The target is a NIPSNAP domain-containing protein: MSQYQLRVYTLRSPEALVAYENIWSQHIPGMAKHRITTHGVWTVPAAPGSEEPQLYALVSYRDADDVQERLEAYLSSPEFRADMEGFDISQIVGVAESVLTPTADSPLR

The starting minibinder is: GYKILEQVELERGFTVARLEDEDGNSWRVVAFGGPLTDELAEELLKTGDIVFVQKSKDKEKIEEGFEILKNNFFKLI

All structures and binding effects here are model predictions, so experiments might show something different.

## Mutant 1: R12N, Q54V, L69Y

Three changes are made to the binder: R12N, Q54V and L69Y. The predicted outcome is a large decline in binding from the starting design, our first reference. In that design, binder R12 forms a salt bridge with target E72, Q54 hydrogen-bonds to the backbone of target F87, and L69 rests against target I89. The mutant cannot be placed reliably, so which loss matters is unclear.

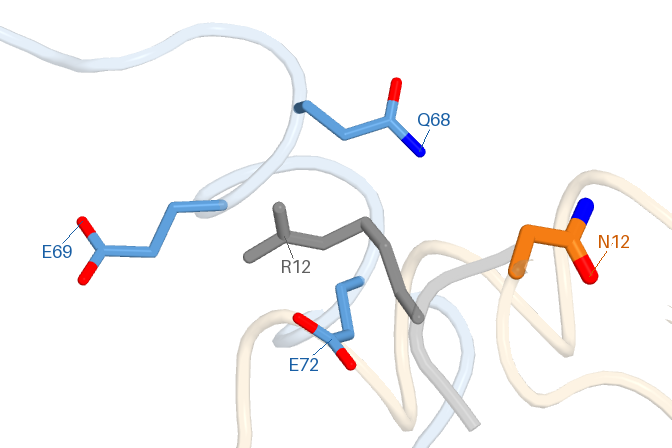
R12N laid onto the earlier design's pose near target Q68 and E72, with the old side chain gray, the new one orange and target residues blue. The close-ups each come from a single predicted structure, whose polar contacts are dashed; only those that persist from model to model count as bonds in the text.

## Mutant 2: F14M, R28W, F73E

Taken together, F14M, R28W and F73E appear to strongly disfavor predicted binding. The original side chains meet target E72, D88 and L75, respectively. A charge beside the target's nonpolar L75 could be costly, as could the tryptophan's bulk, but there is no trustworthy pose to check either idea.

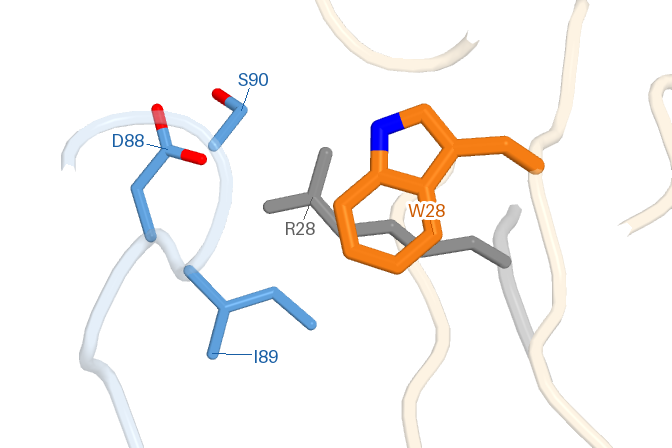
R28W with target D88, I89 and S90.

## Mutant 3: E11K, I77V

Against the target, the E11K/I77V form is predicted to perform far better than the reference, and replaces it. Binder I77 lies against target R7, H27, M31, L71 and Y74. Valine keeps the last three contacts and adds target L75 and F80, while its backbone hydrogen bonds switch from target Y20 and H27 to R7 and Y9.

The smaller residue may let the binder's tail settle more comfortably. Position 11 has no steady contact in either form, but its charge reversal could also contribute.

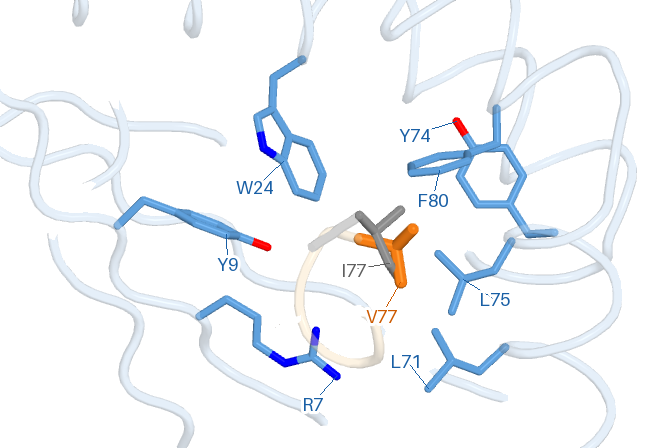
I77V with target R7, Y9, L71, Y74, L75 and F80.

## Mutant 4: L69F, N72Q, V77Y

With L69F, N72Q and V77Y, predicted binding is greatly diminished. In the reference, binder L69 touches target I89, N72 touches target V95, and V77 sits among hydrophobic side chains. Every replacement is larger, so crowding is plausible, though no dependable pose emerges to show it.

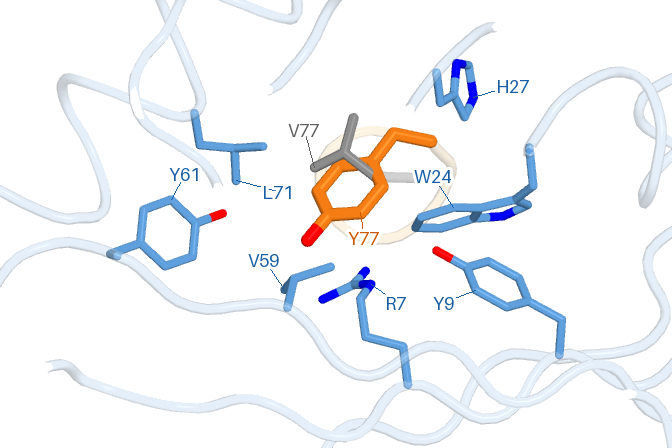
V77Y with target R7, Y9, W24, H27 and L71.

## Mutant 5: R12K, E64Y, I68T

The R12K/E64Y/I68T variant is expected to bind far less avidly than the reference. Tyrosine cannot keep binder E64's salt bridge to the target's R12, and threonine offers target I92 less nonpolar surface. Lysine retains the charge that pairs with target E72. With the mutant's placement uncertain, the cause stays open.

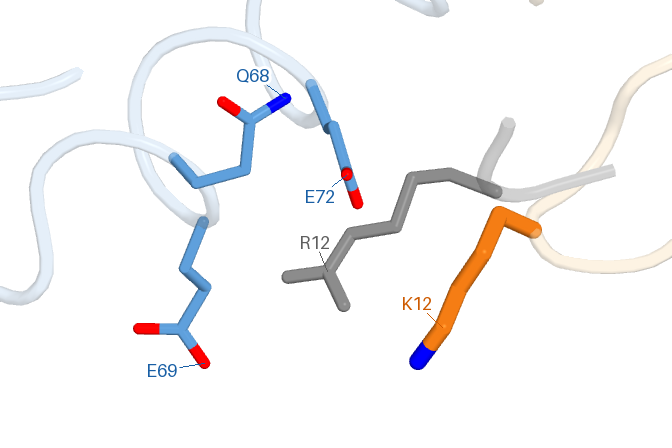
Binder R12K laid onto the earlier design's pose near target Q68, E69 and E72.

## Mutant 6: F14N, N72M

The binder receives F14N and N72M, and the computed outcome is a steep decline in binding. In the reference, F14 covers target E72, L75 and S76, while N72 meets target V95. A small, polar asparagine probably covers that helix poorly, but no reliable pose is available and N72M may share the blame.

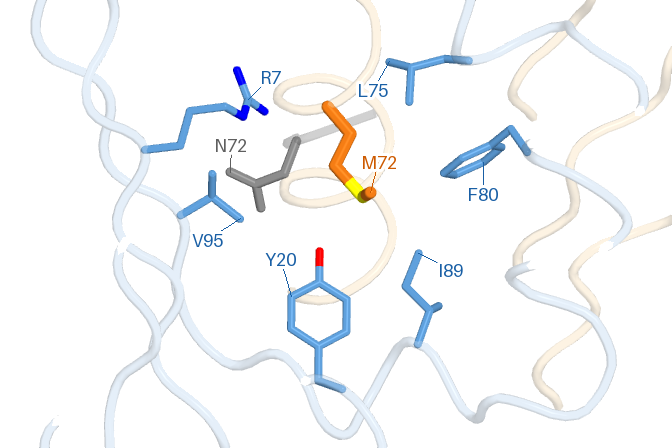
N72M with target R7, I89 and V95.

## Mutant 7: R28L

Taken on its own, R28L appears to strongly favor predicted binding, and this mutant becomes the reference. Arginine forms a salt bridge with target D88 and leans on target I89, whereas leucine only grazes I89. Meanwhile, binder Q54 gains a hydrogen bond and packing with target D88, giving up its bond to the target's F87 backbone and its packing against I89.

A salt bridge must repay the cost of stripping water from two charges. This one may be worth less than the arrangement that replaces it.

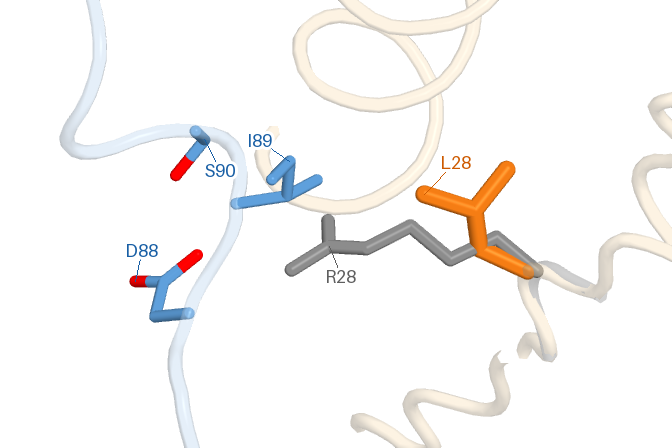
R28L with target D88, I89 and S90.

## Mutant 8: F32K, I50V, I68F

The F32K/I50V/I68F form performs better than the reference in the predictions and is carried forward. Binder F32 has no steady contact, but lysine there pairs with target E72 and touches target S76. At position 68, isoleucine meets target I92 and V93, while phenylalanine spreads across target I89, I92, G94 and V95. Position 50 keeps its backbone hydrogen bond to target R81. Both the new charge pair and the broader packing could explain the gain.

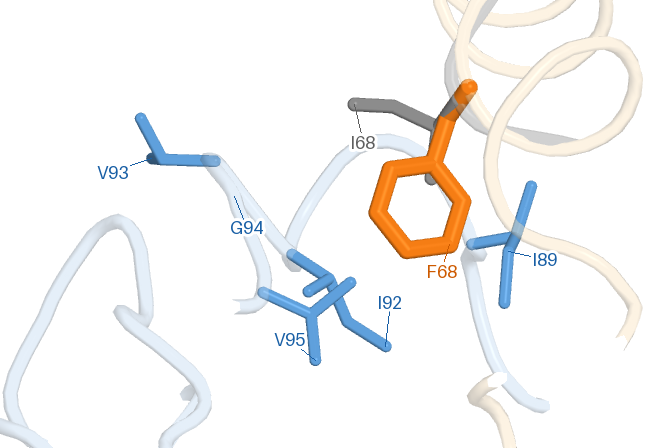
I68F with target I89, I92, V93, G94 and V95.

## Mutant 9: F14W, V51Y

With F14W and V51Y, predicted binding is roughly preserved, and the reference stays. Tryptophan covers the same target residues as phenylalanine and adds a hydrogen bond to target E72. Binder position 51 still touches target S76, although binder K32 no longer does. There seems to be room for these larger side chains, without a net reward.

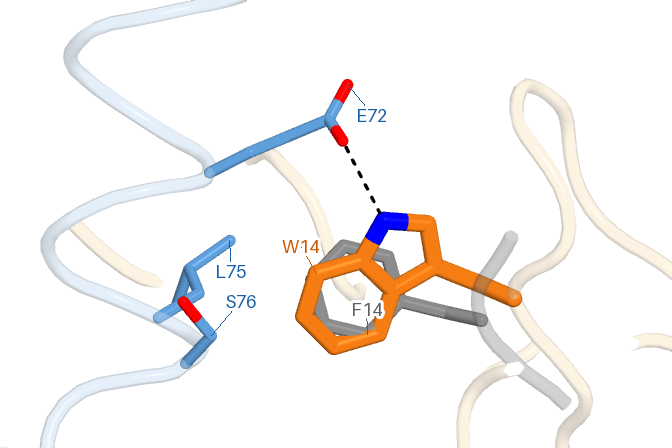
F14W with target E72, L75 and S76.

## Mutant 10: R12K, F14T, L69M

The R12K/F14T/L69M variant is predicted to bind less avidly than the reference. Binder K12 keeps the salt bridge to target E72, and M69 still meets target I89. T14, however, loses the ring's hold on the target helix, and binder K32 loses its contacts there too. Those losses seem the likeliest cause, despite a new salt bridge from binder K11 to target E72.

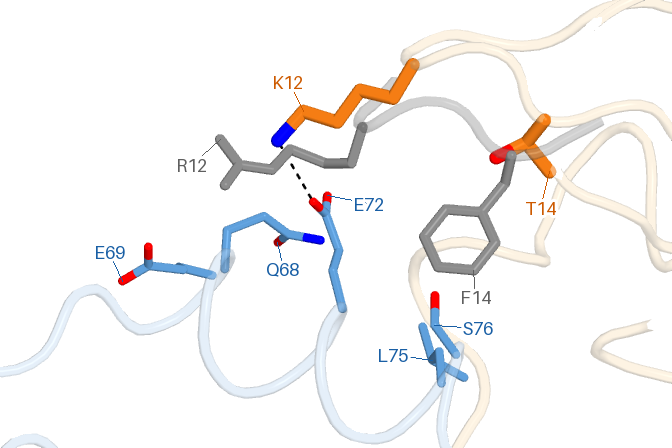
R12K and F14T with target Q68, E72, L75 and S76.

## Mutant 11: K32F, K61R, L76P

The mutations here are K32F, K61R and L76P, and the modelled result is a large decline in binding. F32 cannot form the salt bridge to target E72, while R61 keeps the one to target D88. Position 76 shifts from target F80 and I89 to R7, L71 and L75, and binder F74 loses its backbone hydrogen bond to target R7. Proline's constrained backbone may distort the tail, compounding the lost charge pair.

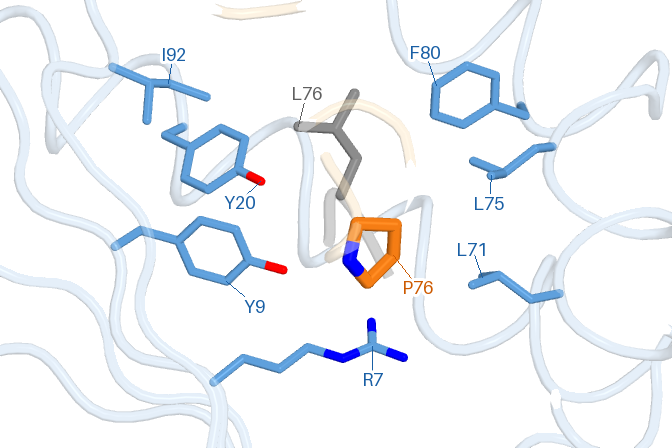
L76P with target R7, Y9, L71, L75 and F80.

## Mutant 12: K61R

Taken on its own, K61R appears neutral for predicted binding and is not kept. Arginine pairs with target D88 just as lysine does. That points to K32F, L76P or both as the trouble in the previous mutant.

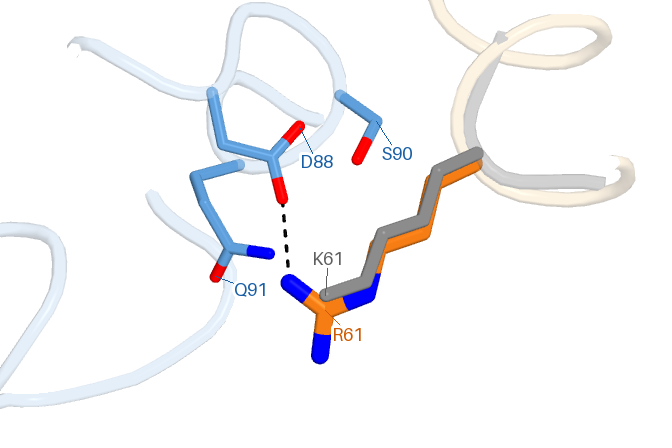
K61R with target D88, S90 and Q91.

## Mutant 13: R12A, F14E, F68H

Against the target, the R12A/F14E/F68H form is computed to perform far worse than the reference. Binder positions 12 and 32 both lose their salt bridges to target E72. E14 makes no steady contact and may be repelled by that glutamate. H68 still meets target I89 and I92 but no longer G94 and V95, so two separate patches appear to suffer.

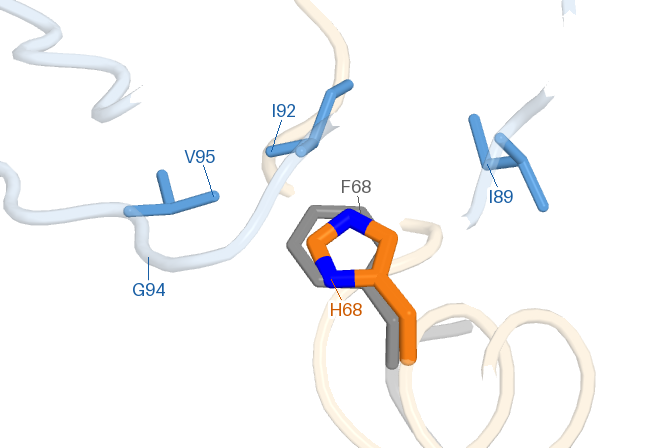
F68H with target I89, I92, G94 and V95.

## Mutant 14: F68Y, F73W, F74A

With F68Y, F73W and F74A, predicted binding is diminished. Binder Y68 and W73 keep their predecessors' partners. F74 lies against target L71 and L75 and hydrogen-bonds through its backbone to target R7, but alanine merely brushes target Q68 and L71. Removing that ring is the obvious suspect, though it is not tested alone.

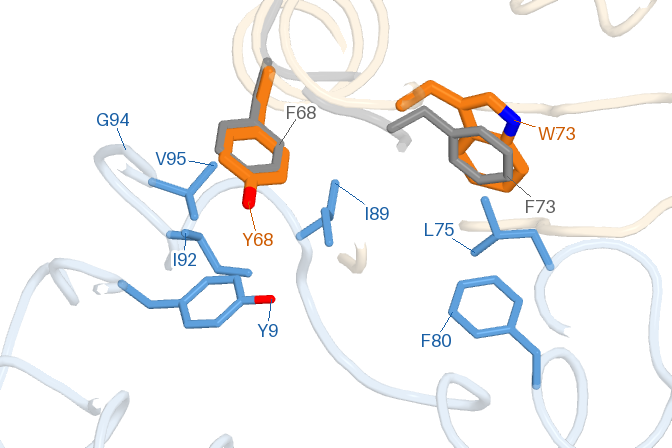
F68Y and F73W with target L75, F80, I89, I92 and V95.

## Mutant 15: F52D

The F52D variant is expected to bind less avidly than the reference. Phenylalanine sits against target M84 and I89, which aspartate hardly reaches, and binder F73 and L76 also lose some packing. This single mutation suggests that the patch needs nonpolar bulk, and that having target R81 nearby does not make an acid worthwhile.

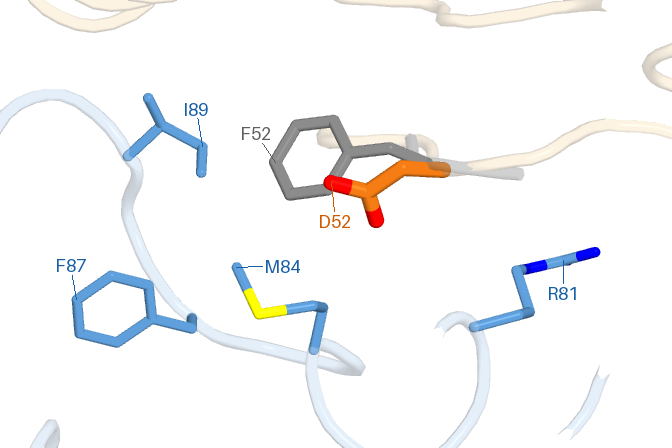
F52D with target R81, M84, F87 and I89.

## Mutant 16: F14Y, L19V, G65A

F14Y, L19V and G65A are introduced, and the predicted outcome is a decline in binding. Y14 gains a hydrogen bond to target E72 but gives up target L75 and S76. A65 makes closer contact with target I89, and binder position 19 has no steady contact either way. The lost packing at 14 may matter, although effects on the binder's own fold are also possible.

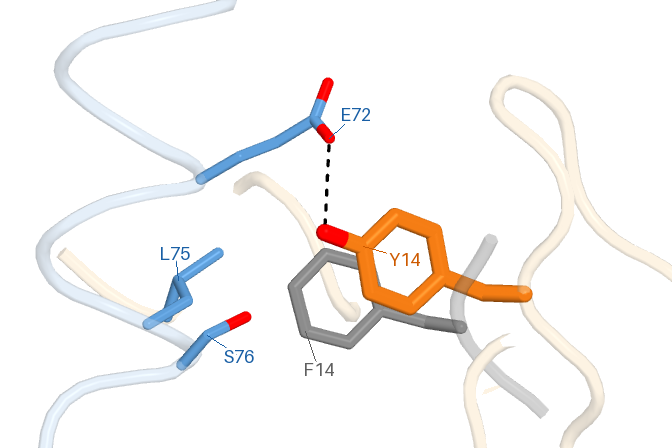
F14Y with target E72, L75 and S76.

## Mutant 17: K61Q

By itself, K61Q appears binding-neutral in the predictions, so the reference stands. Glutamine replaces the salt bridge to target D88 with a hydrogen bond and close packing. A polar partner seems sufficient here, even without a positive charge.

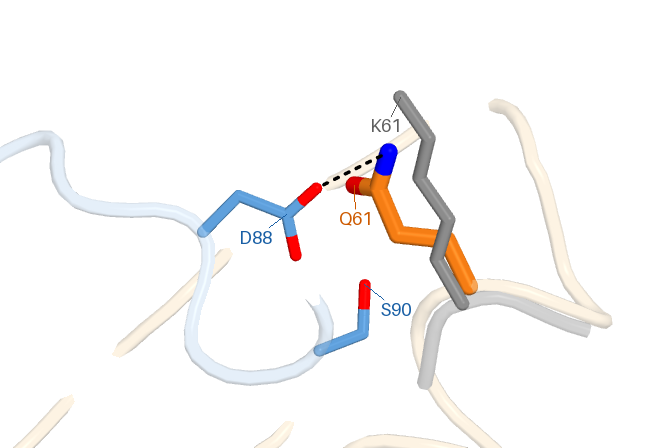
K61Q with target D88 and S90.

## Mutant 18: K11I, L69Y, F73Y

The K11I/L69Y/F73Y form is predicted to perform far worse than the reference. I11 loses lysine's hydrogen bond to target Q68, Y69 only skims target I89 and F80, and Y73 keeps target L75 but loses F80. The tyrosines may fit this nonpolar surface poorly. Both mutants containing L69Y fare badly, but neither isolates it.

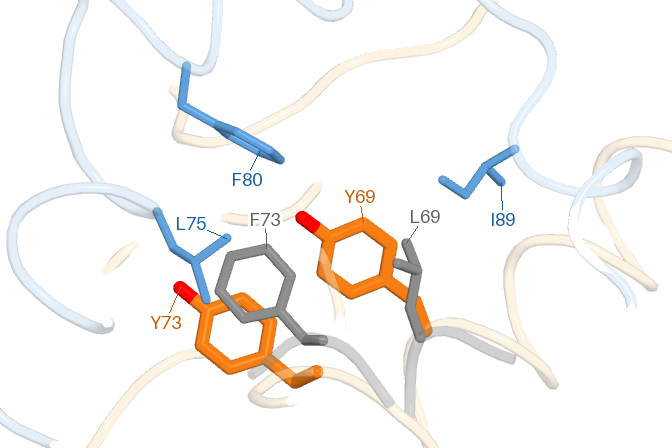
F73Y and L69Y with target L75, F80 and I89.

## Mutant 19: F73L

With F73L, predicted binding is about preserved, and the reference is unchanged. Phenylalanine contacts target L75 and F80, whereas leucine only grazes L75. Binder V50 and V51 pick up packing with target R81 and F80, respectively, which may compensate.

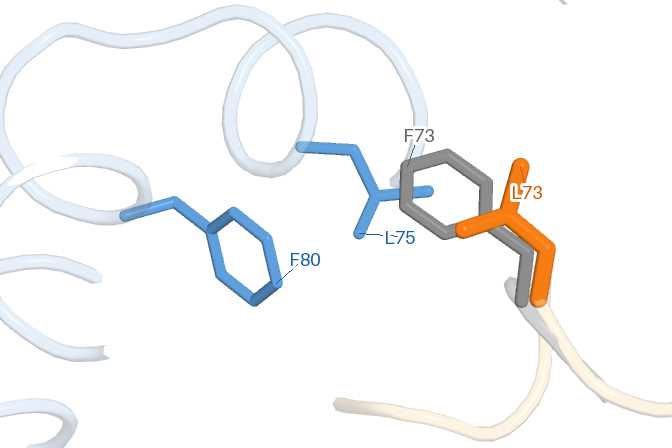
F73L with target L75 and F80.

## What this target wants

The best design overall is mutant 8, which carries E11K, R28L, F32K, I50V, I68F and I77V and is predicted to bind far better than the start.

Its sequence is: GYKILEQVELKRGFTVARLEDEDGNSWLVVAKGGPLTDELAEELLKTGDVVFVQKSKDKEKIEEGFEFLKNNFFKLV

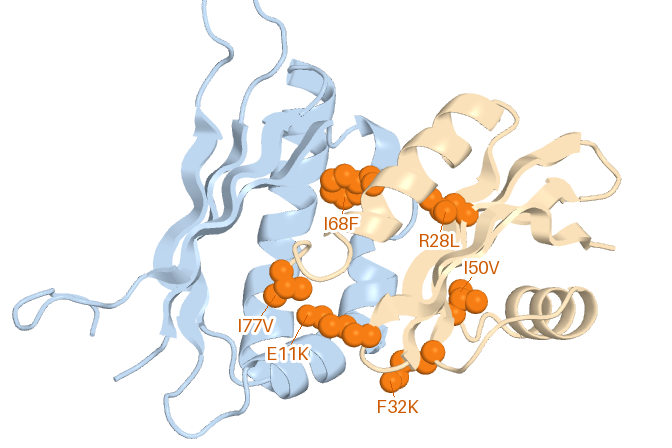
The final complex, with the target pale blue, the binder pale orange and side chains that differ from the start as orange spheres.

The predictions favor hydrophobic cover for the target surface around M84, I89, I92 and V95, supplied by binder F52, F68 and L69, with leucine rather than arginine nearby at 28. Positions 28 and 52 have direct support from single mutations, while most other preferences are inferred from combinations.

They also favor a binder tail whose backbone hydrogen-bonds to target R7 and Y9, with a ring at 74, leucine at 76 and a compact valine at 77. Around target E72, the preferred arrangement has positive side chains at binder 12 and 32, lysine at 11 reaching target Q68, and phenylalanine or tryptophan at 14. Binder position 61 accepts lysine, arginine or glutamine, and 73 accepts phenylalanine or leucine.

The changes to avoid, going by these predictions, are an acid at binder 52 and, less certainly, small or acidic residues at 14, aromatics at 69, alanine at 74, proline at 76 and a bulky ring at 77.